# Designing a helical minibinder against a phosphopantetheine attachment protein

The target is a phosphopantetheine attachment protein from Paenibacillus elgii, possibly one domain of a longer chain. Proteins of this family carry their cargo on a phosphopantetheine arm attached to a conserved serine.

Target sequence: MLEERKDIRDSVLQILKEIISVDDAINRDDFLGEHGLDSIKAVSLIVSLEEHFDITFDDGELLFENFSSINNIQEMINKKFEDKSF

The binder is a 78-residue minibinder, and this is where it began.

Starting design: SSERERRREARDIVIDFAYRALDKVREGKEEGNAEEVIEEFVEEVREELERRLPGDDRLVERFTRLFRVLLRQVAAAQ

A model of the two together, with the target as the first chain:
Amino acid sequence: MLEERKDIRDSVLQILKEIISVDDAINRDDFLGEHGLDSIKAVSLIVSLEEHFDITFDDGELLFENFSSINNIQEMINKKFEDKSF
Amino acid sequence: SSERERRREARDIVIDFAYRALDKVREGKEEGNAEEVIEEFVEEVREELERRLPGDDRLVERFTRLFRVLLRQVAAAQ
């Protein structure tokens, strides 16, 4: 559980580094909008997450607030992995 | 794969149209007609998605909705 969440966090951070200016010191609850994530870059983020984790977010999940922190992104991804397990 | 390539093309189309729309959506917000401007661009992007991805109605619908959400968030920002 903790190791899986750390692996997801590390992958999310690497994807974010390709899109906005963040480094390893960023806190999981920091607001990514203050680090350069806007609505347009969120499209790139969403598509990159879906490709990397082999998941598809539901249309109702495509809200900017769901991708506004590393913690929010991790919870979205965790939910998709739980759904796959069932 | 073919599906992965279609998703990437849809992404690129949405991003391109979003950059074209930014200034006009912000102007529409100031003039009180942002929703009309948004829907005009939504129709344009949907037509382009349909043209480039014929027969892929689910993907077209998904990315059209993503584009609309994107522009509404632009209109809501300061």

The site combines a greasy strip with an acidic edge. The strip runs through the target's Ile40, Val43, Ile46 and Val47, with Leu62 and Phe64 nearby. The edge includes the target's Glu50, Glu51, Asp58 and Asp59. In the starting model, binder helix 1 laid Ile15, Ala18, Tyr19 and Leu22 along Ile40, while helix 3 placed Leu66 and Leu70 on the strip and Arg62 and Arg65 by the acids.

The complexes were modelled and the binding verdicts were calculated from those models; nothing here was measured. Each candidate was compared with the best design so far and replaced it only if predicted to bind better.

## The acidic edge: helix 1 and Arg62

The first candidate was R4H + R11Y, both on helix 1. The binder's Arg4 had only grazed the target's Glu51, while Arg11 lay against Ser44 and Val47. In this model, R4H + R11Y appeared to leave the binder worse at binding the target, so the starting design stayed. Neither His4 nor Tyr11 could be placed reliably. One plausible reason is the loss of positive charge near an acidic edge.

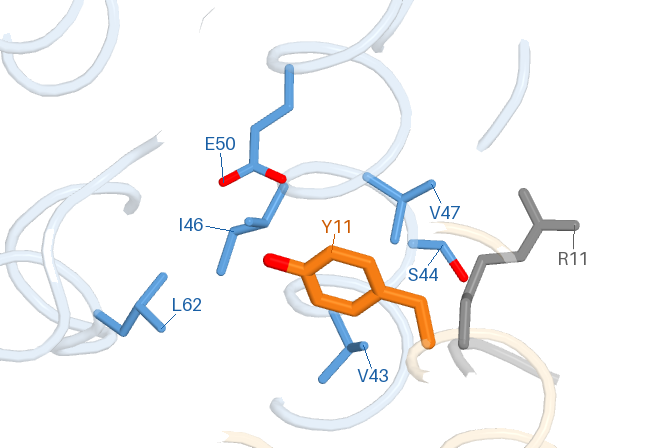
Close-up of R11Y, with the old side chain gray, the new one orange and the target's Val43, Ser44, Ile46, Val47, Glu50 and Leu62 blue. In every panel, a dashed line is a polar contact in that particular model; the description keeps to bonds found in a majority of the models.

Next came R8Y + R62M. Arg8 had formed a salt bridge with the target's Glu51; Arg62, on helix 3, had bridged Glu50 and Asp59 and hydrogen-bonded to the backbone of Phe57. Predicted binding after R8Y + R62M was weaker, and the starting design was kept again. Tyr8 held no steady contact and Met62 only brushed Glu50, though the binder's Val69 and Leu70 now reached Phe64. Neither new side chain carries a charge to answer the glutamates, which probably mattered.

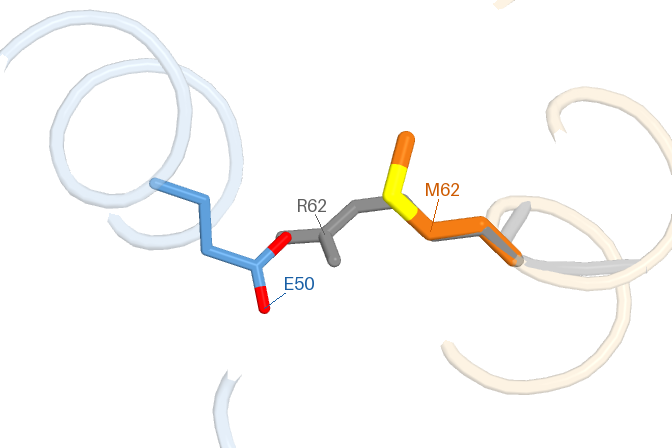
Close-up of R62M near the target's Glu50, with the old binder laid onto the new pose.

## Helix 3 beside Asp59 and Leu62

The next candidate, R65V + V69N, changed two helix 3 positions. Arg65 had made a salt bridge with the target's Asp59, and Val69 had barely met Leu62. For the R65V + V69N variant, the predicted strength of binding grew by a large margin, and both replacements were carried forward. Asn69 hydrogen-bonded to the backbone of Leu62 and rested on Phe64, while Val65 only skimmed Asp59. The binder's Arg7 also gained a salt bridge with Glu50. The polar Asn69 probably helped by pairing with exposed backbone, but the two replacements were not separated.

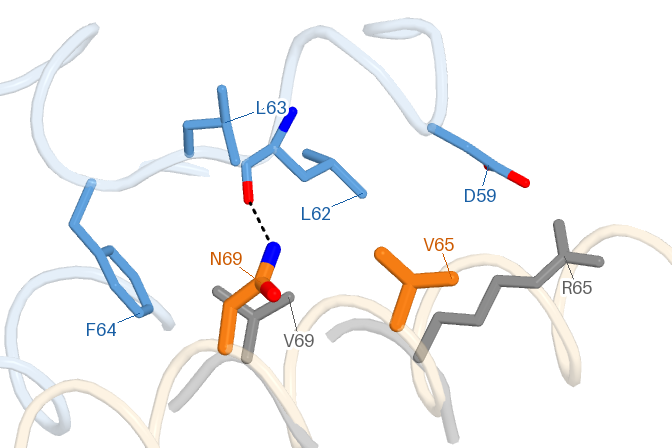
Close-up of V69N and R65V beside the target's Asp59, Leu62, Leu63 and Phe64.

## Leu66 on the greasy strip

L22Y + L66E followed. The binder's Leu22 had covered the target's Ile40, and Leu66 had nestled among Val43, Leu62 and Phe64. In this model, L22Y + L66E appeared to leave the binder far worse at binding the target, and it was dropped. Neither new residue settled into a dependable position. A likely reason is that Glu66 put a charge where the target offers mostly hydrophobic side chains.

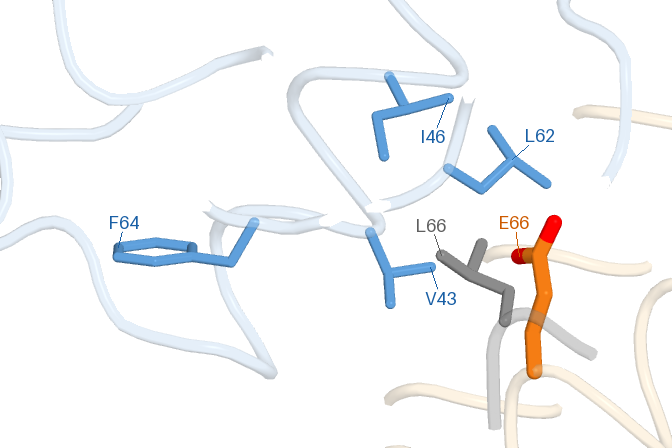
Close-up of L66E near the target's Val43, Ile46, Leu62 and Phe64.

I15L + L66W kept both positions hydrophobic. Ile15 had touched the target's Ile40 and Val43, and Leu66 was as before. Predicted binding after I15L + L66W was much weaker, so the best design so far was unchanged. Leu15 kept its old contacts, and Trp66 covered Val43, Ile46, Val47 and Leu62. Arg62 regained Asp59, and Gln73 hydrogen-bonded to Ser39, but Arg7 lost Glu50. That lost salt bridge may have contributed; the contacts do not explain so large a drop.

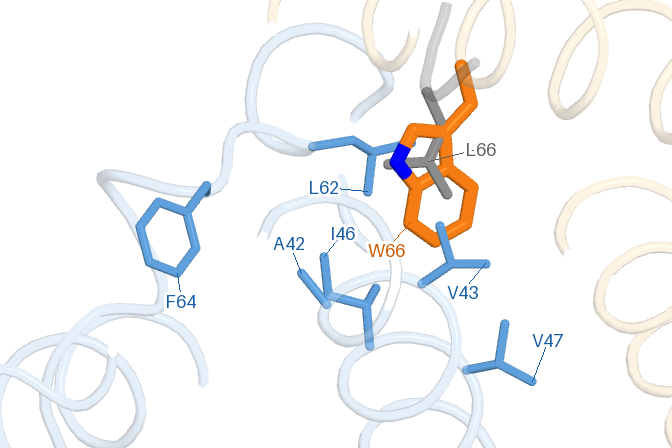
Close-up of L66W near the target's Ala42, Val43, Ile46, Val47, Leu62 and Phe64.

## The far end of helix 3, near Ser39

The candidate E61L + L70I came next. The binder's Glu61 had sat close to the target's Asp59, a meeting of like charges, and Leu70 had touched Ser39, Ile40 and Phe64. For the E61L + L70I variant, the predicted strength of binding shrank, and neither replacement was kept. Ile70 traded Phe64 for Val43, and Leu61 scarcely met Asp59. Arg11 gained Val43, but Arg7 lost its salt bridge with Glu50, a possible cause of the decline.

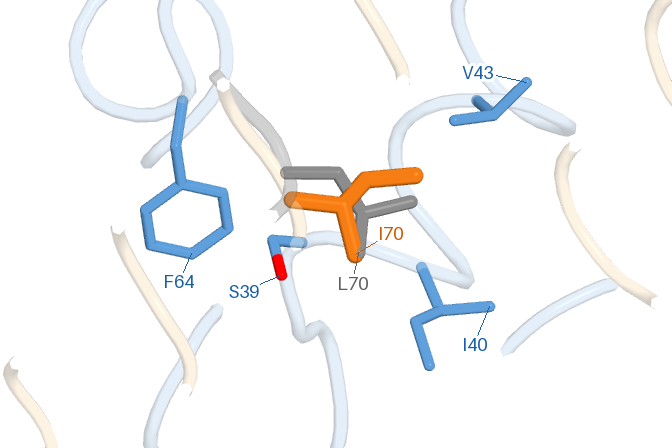
Close-up of L70I near the target's Ser39, Ile40, Val43 and Phe64.

L66H + Q73A returned to Leu66 and added Gln73, which had rested on the target's Phe64. In this model, L66H + Q73A appeared to leave the binder worse at binding the target, and the best design so far stood. His66 met Ile46 and Leu62 but not Val43 or Phe64, and Ala73 only grazed Ser39. A more polar ring at 66 and a shorter side chain at 73 probably covered less of the greasy surface.

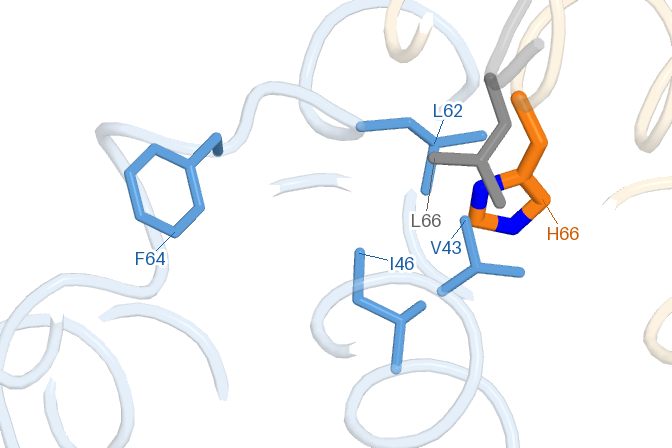
Close-up of L66H near the target's Val43, Ile46, Leu62 and Phe64.

E61N + L70N then altered Glu61, near Asp59, and Leu70, on Ser39, Ile40 and Phe64. Predicted binding after E61N + L70N was weaker, and the pair was set aside. Asn70 hydrogen-bonded to both the side chain and the backbone of the target's Ser39 and still touched Ile40, but it lost Phe64. Asn61 found no steady partner. The new hydrogen bonds seemingly did not make up for the lost hydrophobic contact.

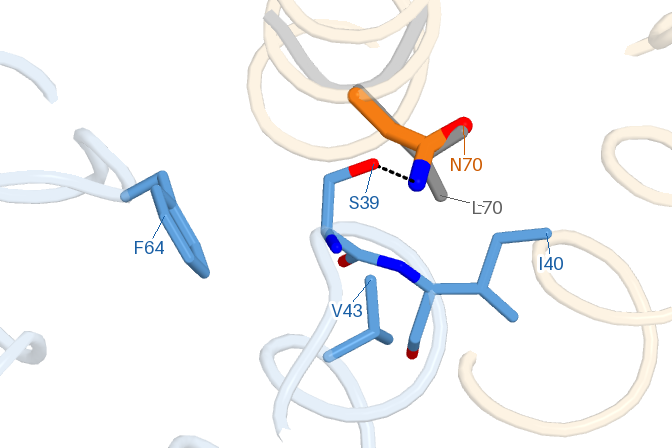
Close-up of L70N near the target's Ser39, Ile40, Val43 and Phe64.

V65T + L70K replaced Val65, which had only skimmed the target's Asp59, and the same Leu70. For the V65T + L70K variant, the predicted strength of binding shrank sharply, so Val65 and Leu70 remained. Neither new side chain had a trustworthy placement. Lysine's charge probably suits the surroundings of Ile40 and Phe64 poorly.

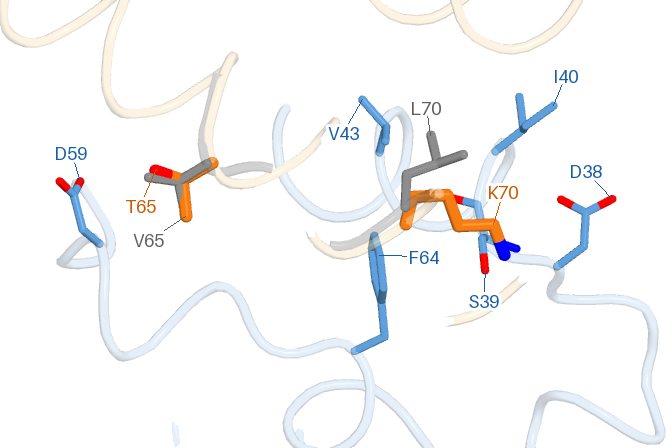
Close-up of L70K and V65T, laid onto the earlier design's pose, near the target's Asp38, Ser39, Ile40, Val43, Asp59 and Phe64.

## Arg62, Glu50 and their neighbors

In A18F + R62N, the binder's Ala18 had lain on the target's Ile40. Arg62 had bridged Glu50, touched Thr56 and hydrogen-bonded to the backbone of Phe57. In this model, A18F + R62N appeared to leave the binder far worse at binding the target, and it went no further. Phe18 and Asn62 both lacked a reliable position. Asn62 has no charge to pair with Glu50, a likely part of the loss.

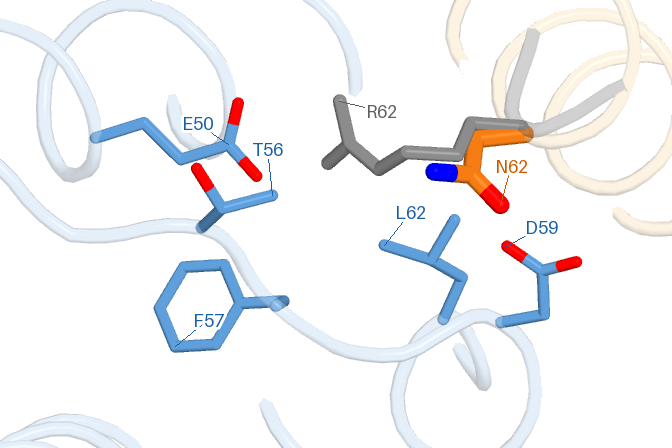
Close-up of R62N, laid onto the earlier design's pose, near the target's Glu50, Thr56, Phe57, Asp59 and Leu62.

R7K + E61D was a gentler pair, since each replacement kept its charge. Arg7 had bridged the target's Glu50, and Glu61 had sat near Asp59. Predicted binding after R7K + E61D was stronger, and this became the best design so far. Lys7 held the salt bridge and added Val47, Asp61 barely met Asp59, and Arg58 gained a salt bridge with Asp58. The shorter Asp61 may have eased the crowding of like charges, though the pair was not split.

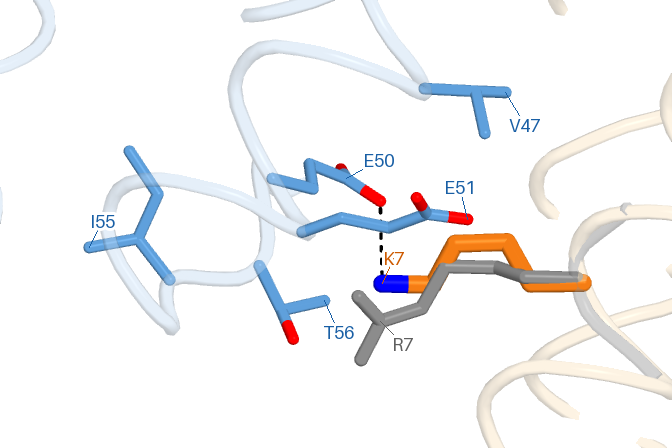
Close-up of R7K near the target's Val47, Glu50, Glu51, Ile55 and Thr56.

R62E + L70W came after it, with Arg62 still on Glu50, Thr56 and the Phe57 backbone, and Leu70 on Ser39, Ile40 and Phe64. For the R62E + L70W variant, the predicted strength of binding shrank greatly, and it was rejected. Neither residue was placed with confidence. Glu62 would bring negative charge to the target's Glu50, a probable source of repulsion.

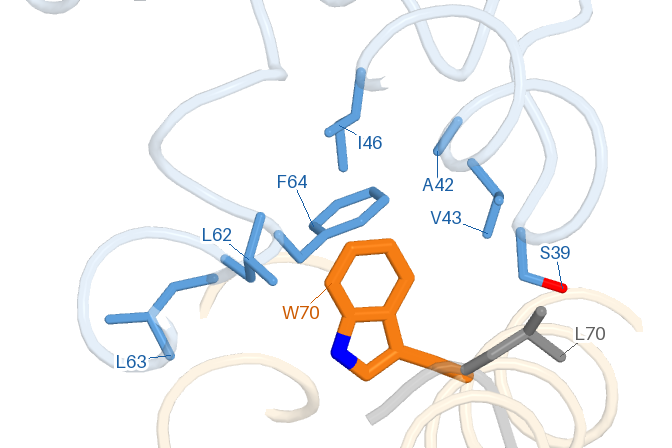
Close-up of L70W near the target's Ser39, Ala42, Val43, Ile46, Leu62, Leu63 and Phe64.

R11M + R62L replaced Arg11, which had touched the target's Ser44 and Val47, and again Arg62 with its Glu50 bridge. In this model, R11M + R62L appeared to leave the binder far worse at binding the target, so both arginines stayed. The new side chains had no dependable pose. Losing two positive charges beside an acidic edge is a reasonable explanation.

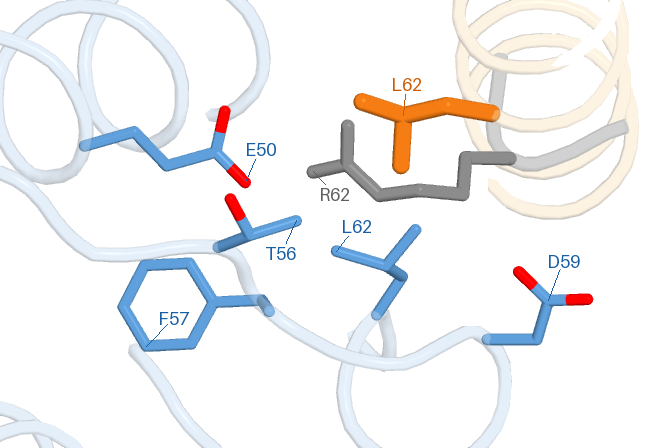
Close-up of R62L near the target's Glu50, Thr56, Phe57, Asp59 and Leu62.

K7R + Q73P changed Lys7, which bridged the target's Glu50 and touched Val47, and Gln73, which lay on Ser39 and Phe64. Predicted binding after K7R + Q73P was much weaker, and Lys7 and Gln73 were retained. Arg7 hardly reached Glu50 or Thr56, Pro73 hardly reached Ser39, and the Arg58 to Asp58 salt bridge vanished. Proline fits poorly within a helix, which may have disturbed helix 3.

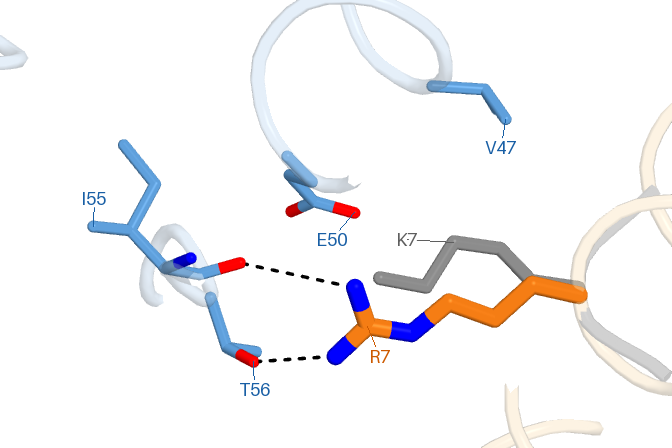
Close-up of K7R near the target's Val47, Glu50, Ile55 and Thr56.

R62W + Q73F tried aromatic rings at Arg62, on the target's Glu50, and Gln73, on Ser39 and Phe64. For the R62W + Q73F variant, the predicted strength of binding shrank heavily, and it was discarded. Trp62 kept the hydrogen bond to the Phe57 backbone and touched Ile46, Glu50 and Leu62; Phe73 kept both of Gln73's contacts. Trp62 could not replace the salt bridge, however, and Arg58 lost Asp58 as well.

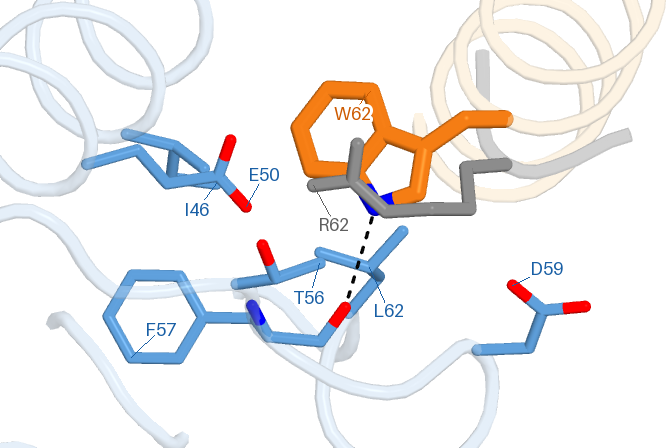
Close-up of R62W near the target's Ile46, Glu50, Thr56, Phe57, Asp59 and Leu62.

R62Q + L66K changed Arg62, with its Glu50 bridge, and Leu66, now against the target's Val43 and Phe64. In this model, R62Q + L66K appeared to leave the binder far worse at binding the target, so neither was adopted. No reliable placement emerged for either residue. The pair removed a charge facing an acid and put one among greasy side chains, probably a poor exchange.

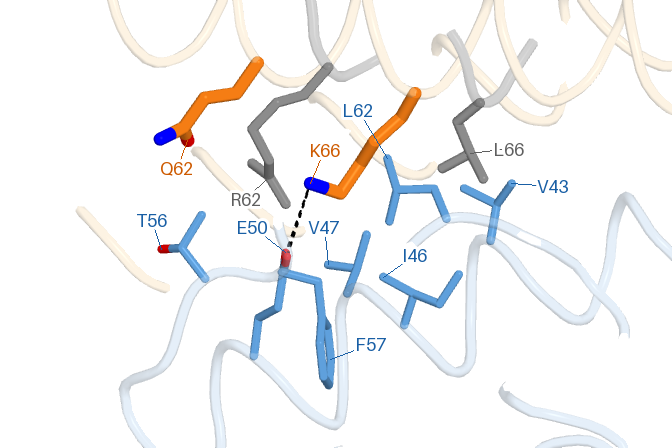
Close-up of L66K and R62Q near the target's Val43, Ile46, Val47, Glu50, Thr56, Phe57 and Leu62.

## Position 7 and the Ile40 contact

K7R + A18L paired Lys7, on the target's Val47 and Glu50, with Ala18, on Ile40. Predicted binding after K7R + A18L was stronger, and both replacements were carried forward. Arg7 kept all of Lys7's contacts, and Leu18 stayed on Ile40. Arg11 gained Val43, Leu66 gained Ile46, and Asn69 moved from Phe64 to Leu63. Leucine's larger hydrophobic side chain probably suited Ile40 better than alanine, though the pair was not separated.

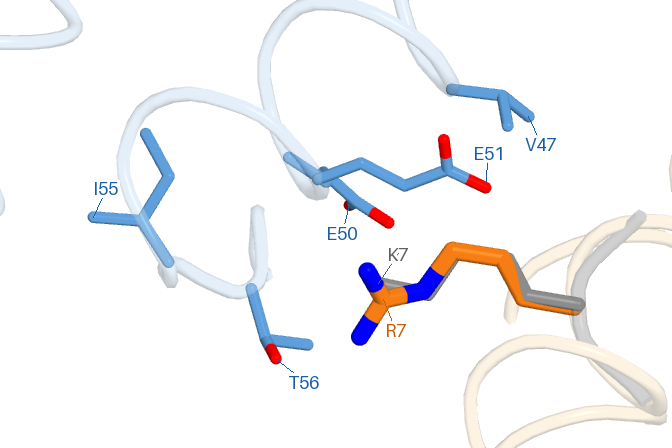
Close-up of K7R near the target's Val47, Glu50, Glu51, Ile55 and Thr56.

That candidate was the overall best, predicted to bind far better than the starting design. It differs from the start by A18L, E61D, R65V and V69N; position 7 returned to arginine.

Final design: SSERERRREARDIVIDFLYRALDKVREGKEEGNAEEVIEEFVEEVREELERRLPGDDRLVDRFTVLFRNLLRQVAAAQ

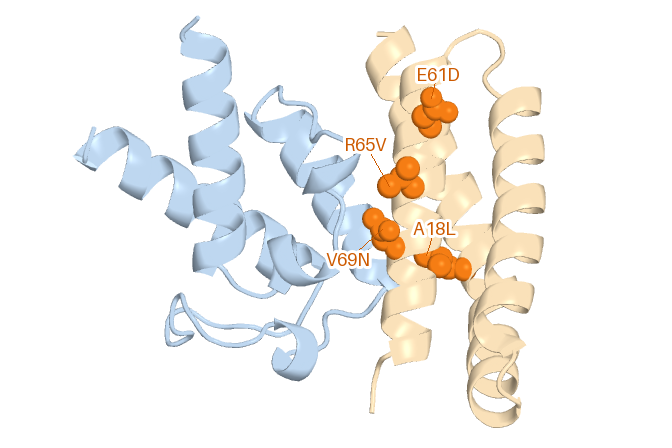
The whole final complex, with the target pale blue, the binder pale orange and the side chains that differ from the start shown as orange spheres.

## What this target wants from a binder

The predictions favor positive charge against the target's Glu50 and Glu51. Arg62 is the clearest case: Met, Asn, Glu, Leu, Trp and Gln all came out worse there, though always alongside a second replacement. Position 7 accepted Lys or Arg in improved designs, while Arg4 and Arg8 both bridge Glu51 in the final model.

Along the greasy strip, the predictions favor leucine at 66 and 70. Charged, polar and bulky aromatic replacements all fared worse, as did isoleucine at 70, again always in pairs. Leu18 appeared in an improved design, and Ile15, Tyr19 and Leu22 complete the cover over Ile40. Near Leu62, Asn69 offers a hydrogen bond to the backbone, with Val65 beside it.

The things to avoid are negative charge facing Glu50, charge among the hydrophobic residues, and probably proline at 73. Filling space is not enough: Trp66 made many contacts in a candidate that was still predicted to bind far worse.